Side-chain replacements in a minibinder against bacteriohemerythrin

A phenylalanine stood out in the chosen site on bacteriohemerythrin, a bacterial oxygen-binding protein. Together with nearby isoleucines, it formed a nonpolar patch on a helical surface bordered by charged side chains. All structures and binding effects reported here were computed, and none were measured.

Target sequence: MEAKMKTIEWNDSYKTGIETIDNQHKGLFDLINQLSKELDENQEKKILEKTIEKLFDYTKYHFSTEEYLMRKANYERYDEHKKAHDLFSNKVKEFIIAYSEGKENLTEDIIVFLIDWISNHILKVDKEYISYLK

Starting binder sequence: MSEVDELLAIVDRIERADREKNGKKQVRLFRRFYRRVRKMDEDSAEELLEILQEYYGEDPDDDNRAFAAYIIARRLSQ

Backbone model:
């Protein structure tokens, strides 16, 4: 029995109330949807590099935005939050290597990773710093 | 130009791409760097790693040199 791909649709429960952050988070849902569509059509290899590039940009710009907000507010759990961001960034670096090695199932690995990130980090952890800003 | 010098030039290009906010170019250059390091002889890879670790220590926030060093260290551990 093969592992079943999880899907997560955007809804209001993910909103932070900060338009820039919400738009960046929605970008991950779009990325998952595009990867899932291409996987169903056996075309995932043609967008895999672009996906990794977008994830790399996400680690550079999105995390910088959130970390700036946390530092400006003197968020007391900033170091814990940054560790989660660093783990994500390291995972993206692992995806760069895996892609360079031609590893199988990379598309599925990326989708599973992103769904877990959305479910555990965006829905839960990000909300903590957002409520601290208010 | 030695292979070590050529790979250091790739790292310099990665850093320039980063300053230009060109993540697409950074990823492509890291992949090129990975492929070149994979084929390096062990002595050259050790020399390159030593050089990068020296420069990396001067700027502890330099993620590009840290990842390049990680790629070499990974190759050497295989």
């Amino acid at each position: 029995m093969e592992a079943k791909m999880k899907t997560i649709e955007w809804n209001d429960s993910y909103k932070t109330g900060i338009e820039t952050i919400d738009n960046q988070h929605k970008g991950l849902f779009d990325l998952i949807n595009q990867l899932s569509k291409e996987l169903d059509e056996n075309q995932e290899k043609k967008i895999l590099e672009k996906t990794i590039e977008k994830l790399f940009d996400y680690t550079k710009y999105h995390f910088s935005t959130e970390e700036y907000l946390m530092r400006k507010a003197n968020y007391e759990r900033y170091d814990e939050h940054k560790k989660a961001h660093d783990l994500f960034s390291n995972k993206v670096k692992e995806f760069i290597i895996a892609y360079s090695e031609g590893k199988e199932n990379l598309t599925e690995d990326i989708i599973v990773f992103l769904i877990d990130w959305i479910s555990n980090h965006i829905l839960k952890v990000d909300k903590e710093y957002i409520s601290y800003l208010k | 130009m030695s292979e070590v010098d050529e790979l250091l030039a790739i790292v310099d290009r990665i850093e320039r791409a980063d300053r230009e906010k060109n993540g697409k170019k950074q990823v492509r250059l890291f992949r090129r760097f990975y492929r070149r390091v994979r084929k390096m002889d062990e002595d050259s890879a050790e020399e390159l790693l030593e050089i990068l670790q020296e420069y990396y220590g001067e700027d502890p926030d330099d993620d590009n040199r840290a990842f390049a060093a990680y790629i070499i260290a990974r190759r050497l551990s295989q």

The 78-residue binder faced this site mainly with helices 2 and 4. Every replacement was made in the binder, and each variant was compared with the parent sequence, meaning the best design up to that point.

(1) In K24I/S44D/D63N, the original Lys24 on helix 2 had rested against target Glu53. Ser44 on helix 3 had made no lasting contact, and Asp63 on helix 4 had grazed target Lys93. Predicted binding went down. Ile24 still met Glu53 and the other two positions behaved as before, so the contacts did not explain the loss.

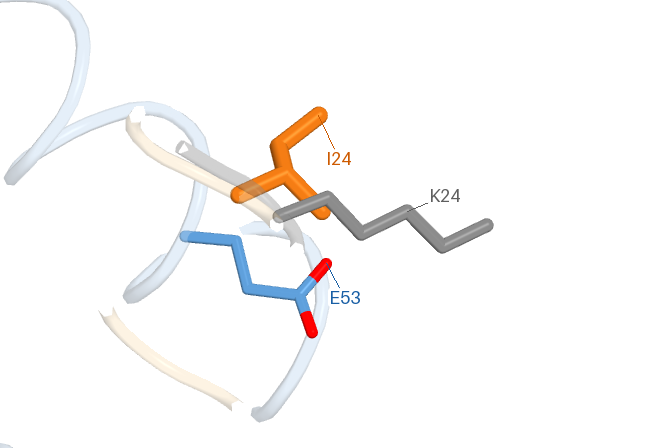
K24I beside target Glu53, with the old side chain in gray, the new one in orange and target residues in blue. Here and below, any dashes link polar atoms that lie close in one sampled model; some don't hold up in repeat predictions, and the text doesn't count them.

(2) D63R/F67L changed two helix 4 residues: Asp63, near target Lys93, and Phe67, which had covered target Lys93, Ile96 and Ile97. Introduced into the binder, the pair gave a severely compromised predicted affinity. The binder adopted a different pose, with Arg63 forming salt bridges to target Glu53 and Asp57 and Leu67 disengaged. The new ion pairs probably could not make up for the nonpolar surface that the ring had buried.

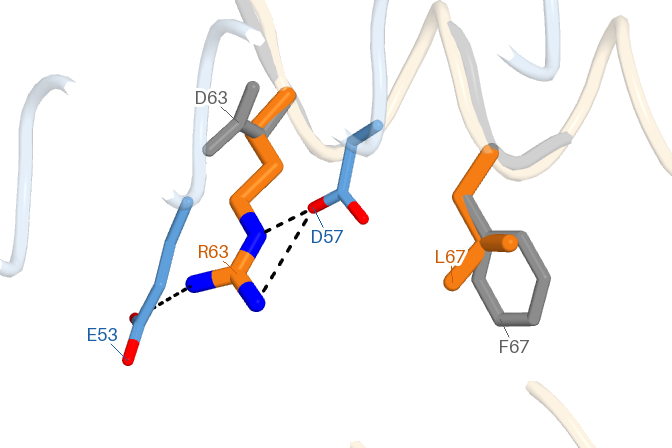
D63R/F67L with target Glu53 and Asp57, the old binder superposed on the new pose.

(3) V27L/Y34H altered helix 2. Val27 had touched target Glu53, Phe56 and Ile96, while Tyr34 had lain across target Ile97, Ser100 and Glu101 and hydrogen-bonded to Glu101. In terms of predicted binding, this was a large step backward. Leu27 exchanged Phe56 for target Ile52. His34 hydrogen-bonded to Ser100 but no longer packed against it. Reduced coverage by the smaller ring may have contributed, although neither replacement was isolated.

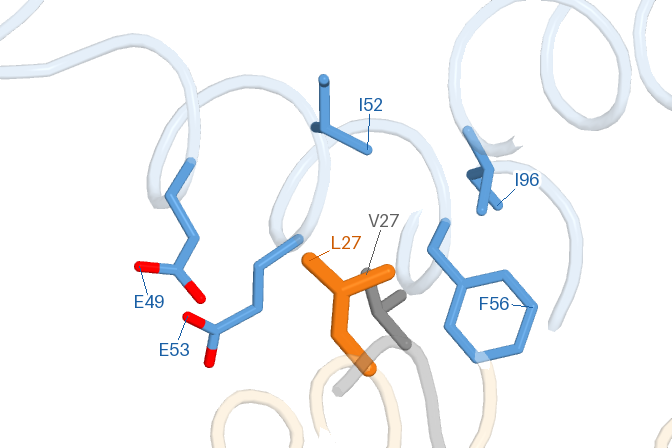
V27L among target Glu49, Ile52, Glu53, Phe56 and Ile96.

(4) F30Y/F67A/R74A replaced Phe30 on helix 2, which had brushed target Phe56 and Ile96, along with Phe67 and Arg74 on helix 4. Both of the latter had contacted target Ile97, and Arg74 had formed a salt bridge with target Glu101. The modelled association was far weaker than in the parent sequence, and no reliable pose emerged. The two alanines plausibly removed much of the surface that helix 4 offered the target.

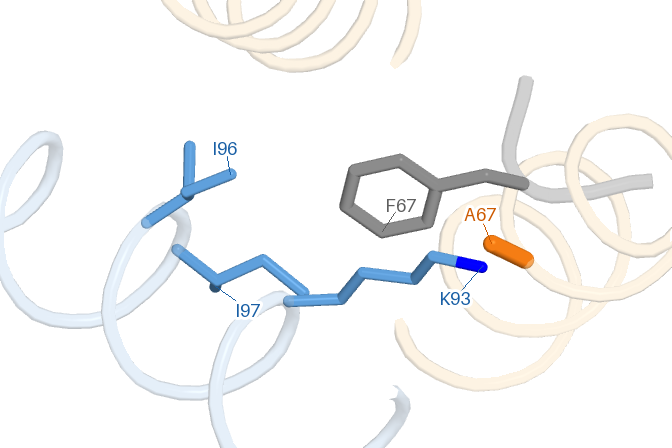
F67A with target Lys93, Ile96 and Ile97.

(5) R28Q/N64H/F67Y involved the Phe67 ring over the target isoleucines and two marginal residues: Arg28, near target Glu49 and Glu53, and Asn64, near target Lys60. On this prediction, the replacements made binding much weaker, and the binder could not be placed with confidence. A tyrosine hydroxyl may have been costly to bury at position 67, but the other changes could also have been responsible.

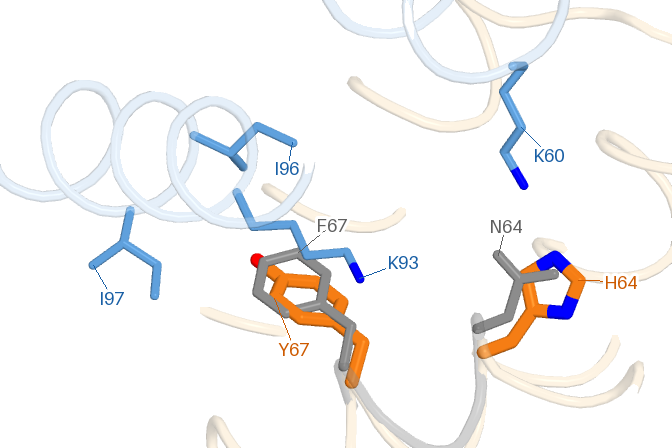
F67Y and N64H with target Lys60, Lys93, Ile96 and Ile97, the variant superposed on the earlier pose.

(6) V27T/R74I changed Val27, seated against target Glu53, Phe56 and Ile96, and Arg74, the partner of target Ile97 and Glu101. Computed affinity declined sharply, leaving the pose uncertain. Threonine resembles valine in shape but would bring a hydroxyl to a largely nonpolar spot, and isoleucine cannot form a salt bridge. Either could have accounted for the decline.

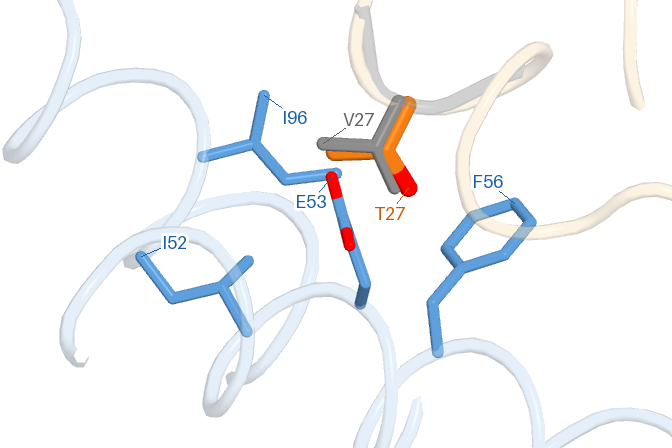
V27T with target Ile52, Glu53, Phe56 and Ile96, the variant superposed on the earlier pose.

(7) In K21S/F30Y/F67M, the original loop residue Lys21 had met target Tyr61 through packing and a backbone hydrogen bond. Phe30 had lightly touched target Phe56 and Ile96, and Phe67 had covered Lys93 and both neighboring isoleucines. Predicted binding fell steeply and the pose shifted. Ser21 left Tyr61, Tyr30 settled against target Phe56, Lys93 and Ile96, and Met67 kept Lys93 and Ile97 but lost Ile96. Despite some gains at binder Val27 and Ile71, Tyr34 lost its hydrogen bond to target Glu101 and Arg74 left Ile97. Flexible methionine may have held the binder in register less well than a rigid ring.

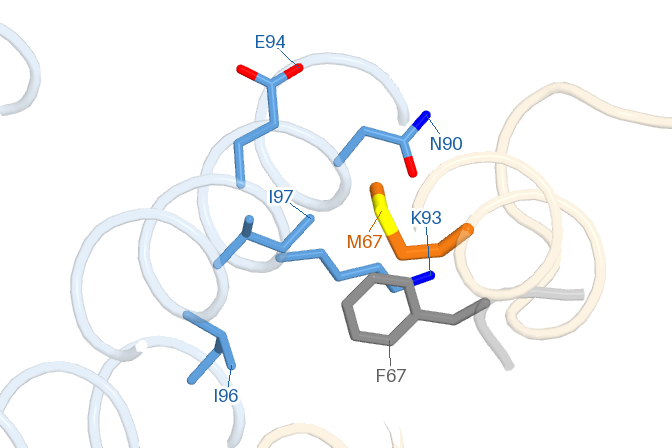
F67M with target Asn90, Lys93, Glu94, Ile96 and Ile97.

(8) R16E/Y34H/R36V replaced Tyr34, which had spanned target Ile97, Ser100 and Glu101, and two arginines on helices 1 and 2 that had not engaged the target. The resulting affinity was predicted to be heavily compromised, with no dependable pose. His34 was the only change at a contact. However, the other two made the binder more negative, which may have been unfavorable opposite a site with several acidic residues.

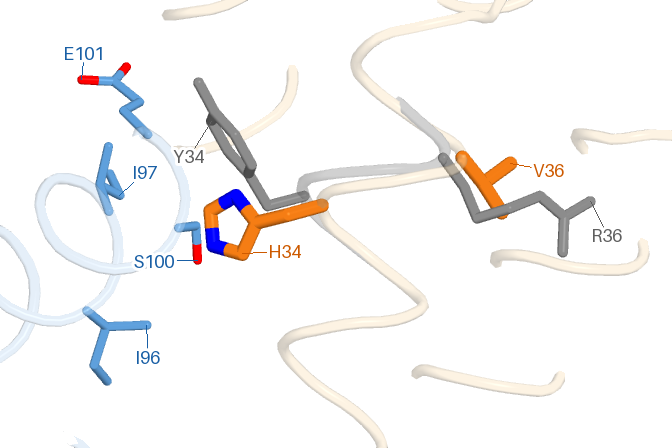
Y34H and R36V with target Ile96, Ile97, Ser100 and Glu101, the variant superposed on the earlier pose.

(9) K24I/V27L combined replacements one turn apart on helix 2, where Lys24 had touched target Glu53 and Val27 had touched Glu53, Phe56 and Ile96. In terms of predicted binding, this was an improvement, and the variant became the parent sequence. Ile24 now contacted target Glu49 and Glu53, while Leu27 reached Glu49, Ile52, Glu53 and Ile96. Binder Arg28 gained packing and a salt bridge with Glu49, and Gln26 gained a hydrogen bond to target Lys60, although Lys21 loosened from Tyr61. The two aliphatic side chains probably fitted well against the isoleucines and the hydrocarbon stems of the glutamates. Each had appeared earlier in a poorer variant, so the accompanying replacements evidently mattered.

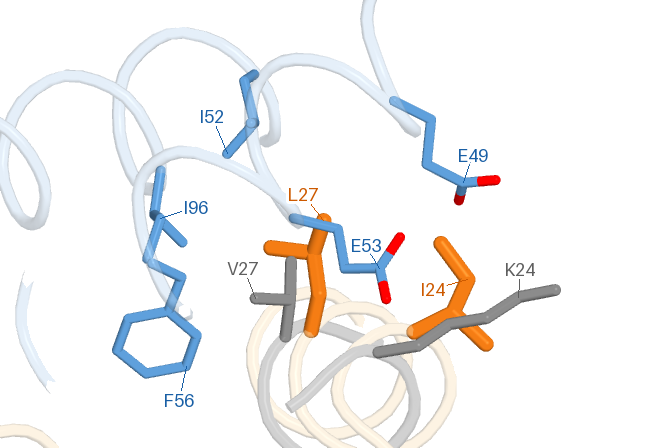
V27L and K24I with target Glu49, Ile52, Glu53, Phe56 and Ile96.

(10) Q26E/Y34H changed Gln26, which had lain against target Phe56 and hydrogen-bonded to Lys60, and Tyr34, which had covered target Ile97, Ser100 and Glu101. The computed interaction was much weaker than in the parent sequence. Glu26 kept Phe56 and formed salt bridges with target Lys60 and Lys93. His34 kept the Glu101 hydrogen bond but lost Ser100. The pose shifted, bringing binder Gly23 and Ile24 to target Asp57, while Ile24 and Leu27 left Glu49 and Leu27 also left Ile52. The new polar contacts seemed to come at the expense of more useful packing.

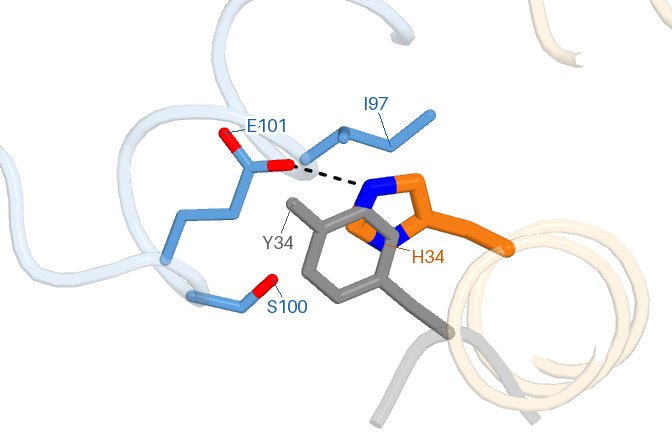
Y34H with target Ile97, Ser100 and Glu101.

(11) In R31V/R38Q/Y56H, only one original residue had held the target: Arg31 on helix 2, which had hydrogen-bonded to target Tyr99 and rested against Tyr99 and Ser100. Binder Arg38 lay farther along that helix, and binder Tyr56 lay in a loop. On this prediction, the replacements made binding stronger, and all three were carried forward. Val31 kept both packing contacts without the hydrogen bond, while Gln38 and His56 stayed clear of the target. A compact nonpolar group may have covered this spot at less cost than a flexible, charged arginine, but indirect effects of the other two could not be excluded.

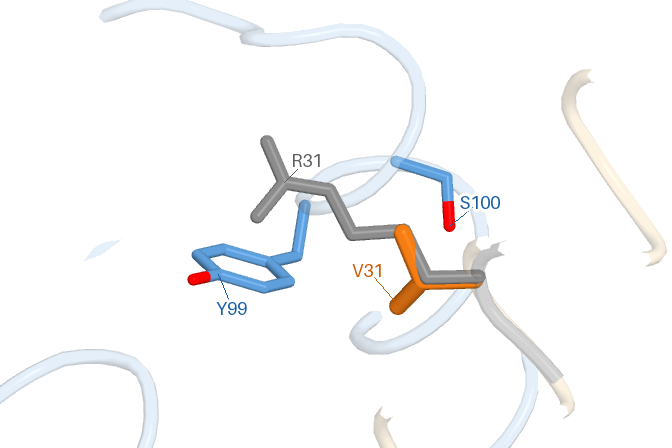
R31V beside target Tyr99 and Ser100.

(12) R35Y/R74K replaced Arg35 on helix 2, which had contacted target Ser100 and hydrogen-bonded to its backbone, and Arg74, which had engaged target Ile97 and Glu101. Predicted affinity declined greatly, and no pose was convincing. Lysine retained the charge but lacked the reach and broad hydrogen-bonding group of arginine, while tyrosine may have been unable to reproduce the backbone bond. Their effects could not be separated.

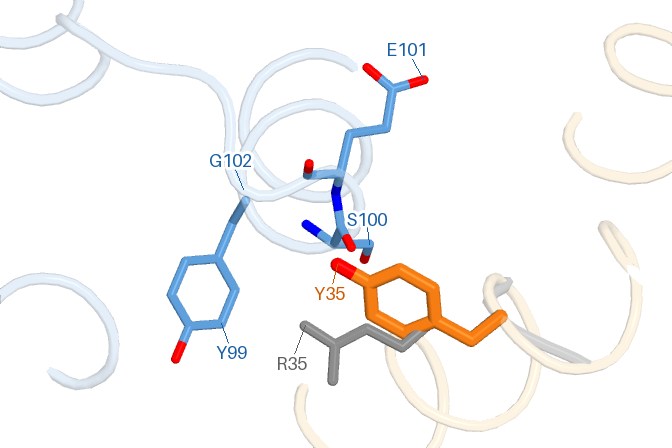
R35Y with target Tyr99, Ser100, Glu101 and Gly102, the variant superposed on the earlier pose.

(13) K21I/Y34H changed Lys21, by then only skimming target Tyr61, and Tyr34, still over target Ile97, Ser100 and Glu101. Predicted binding stayed about level, and the parent sequence was retained. Ile21 packed against Tyr61, and His34 kept all three packing partners while hydrogen-bonding to Ser100. Binder Ile24 and Arg35 gained hydrogen bonds to target Glu53 and Ser100, respectively. Histidine thus appeared tolerable when coverage of Ser100 was preserved, unlike in variants 3 and 10, although Ile21 may have offset a loss.

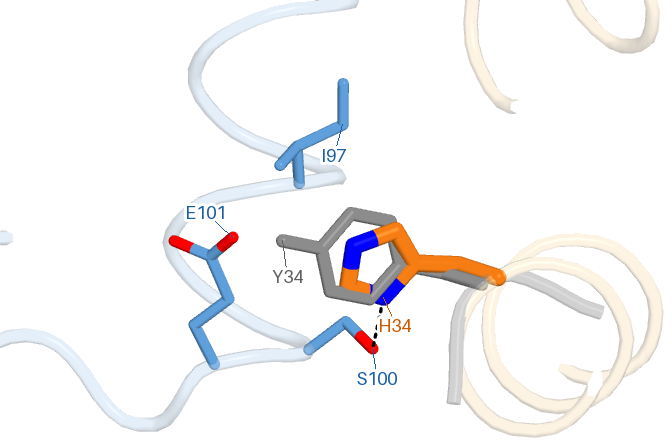
Y34H with target Ile97, Ser100 and Glu101.

(14) K21I/D63N again replaced Lys21 at the edge of target Tyr61, this time with Asp63, which had come to form a salt bridge with target Lys93. Modelled affinity was essentially conserved, and the parent sequence was unchanged. Ile21 only grazed Tyr61, and Asn63 let go of the target. The salt bridge therefore seemed to contribute little, as is common for ion pairs exposed to water.

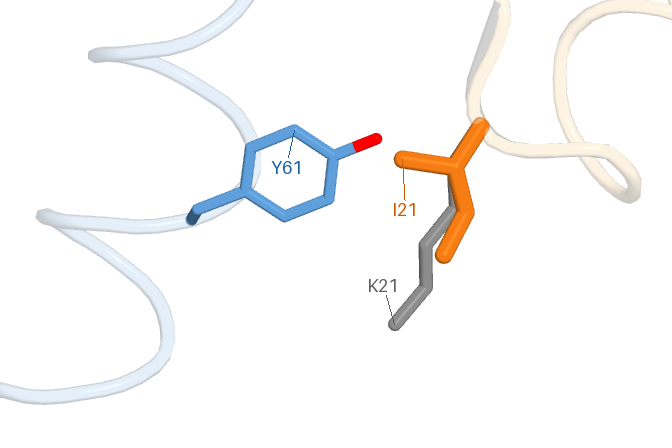
K21I beside target Tyr61.

(15) Y34D/R74I replaced two residues that had both lain against target Ile97 and interacted with Glu101, through a hydrogen bond and a salt bridge. In terms of predicted binding, this was a major step backward, and the binder's position became uncertain. Aspartate would put a short, negative side chain near Glu101 while isoleucine removed the positive partner, probably leaving repulsion and less coverage of Ile97.

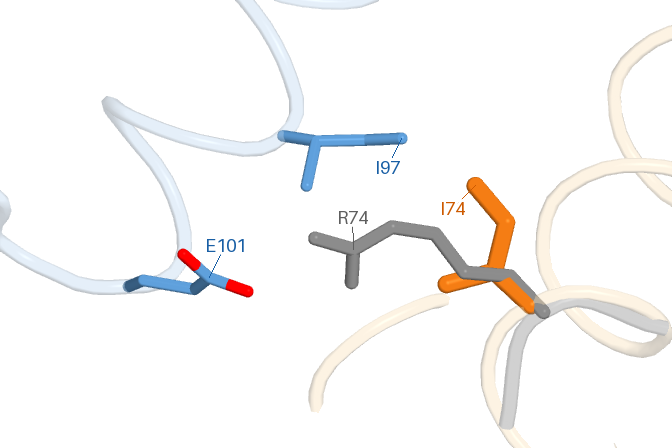
R74I with target Ile97 and Glu101, the variant superposed on the earlier pose.

(16) In Q26E/F30V/I71V, the original Gln26 and Phe30 had both contacted target Phe56, and Gln26 had hydrogen-bonded to Lys60. Ile71 on helix 4 had made no persistent contact. The predicted association was weaker than in the parent sequence. Glu26 stayed on Phe56 and paired with target Lys60 and Lys93, while binder Asp63 lost its bridge to Lys93. Val30 left Phe56 for target Lys93 and Ile97, and Val71 brushed Ile97. The added charge may largely have traded one ion pair for another, without compensating for the lost aromatic contact.

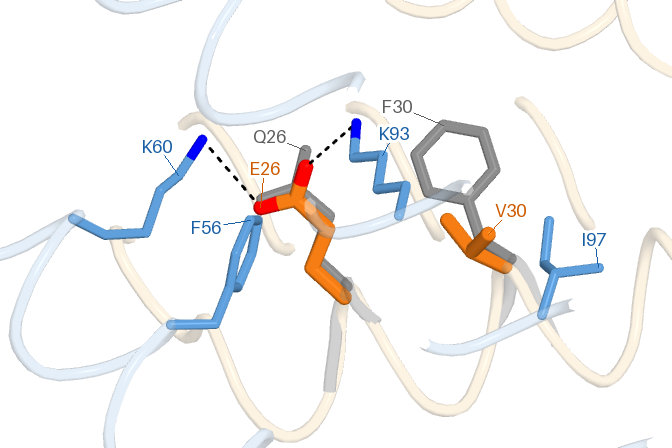
Q26E and F30V with target Phe56, Lys60, Lys93 and Ile97, the old binder superposed on the new pose.

The best design overall was variant 11, which carried K24I/V27L/R31V/R38Q/Y56H. It was predicted to bind far better than the starting design, and its interface was modelled with confidence.

Final binder sequence: MSEVDELLAIVDRIERADREKNGIKQLRLFVRFYRRVQKMDEDSAEELLEILQEYHGEDPDDDNRAFAAYIIARRLSQ

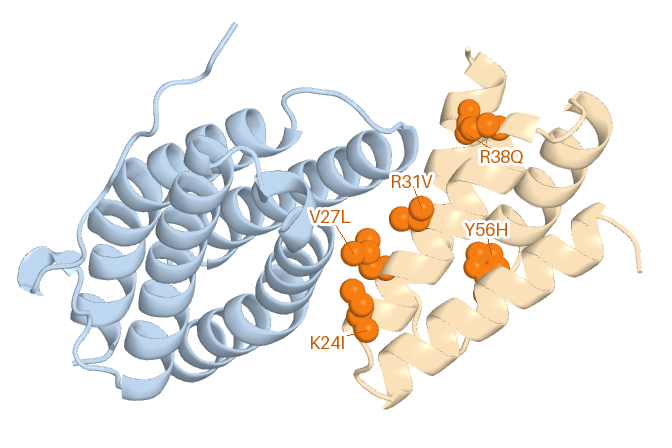
The whole final complex, with the target in pale blue, the binder in pale orange and side chains that differ from the start as orange spheres.

The predictions favored a continuous nonpolar face on the binder, although no replacement was tested alone. On helix 2, this meant aliphatic Ile24 and Leu27 over target Glu49, Ile52, Glu53 and Ile96, compact Val31 against target Tyr99 and Ser100, and Phe30 against target Phe56. Position 34 suited a ring that could both pack and hydrogen-bond across target Ile97, Ser100 and Glu101, with tyrosine more dependable than histidine. On helix 4, Phe67 covered target Lys93, Ile96 and Ile97, supported by Tyr70, and Arg74 linked Ile97 with Glu101. Every variant that changed Phe67 or Arg74 fared far worse, even with similar side chains.

Around this core, the favored design kept polar partners: binder Asp18 and Gln26 for target Lys60, Arg28 for target Glu49, and Arg35 for the backbone of target Ser100. Binder positions 21 and 63 appeared more forgiving. The predictions argued against shrinking the central aromatic residues, placing hydroxyls at positions 27 or 67, putting an acid near target Glu101, and adding salt bridges at the expense of nonpolar packing.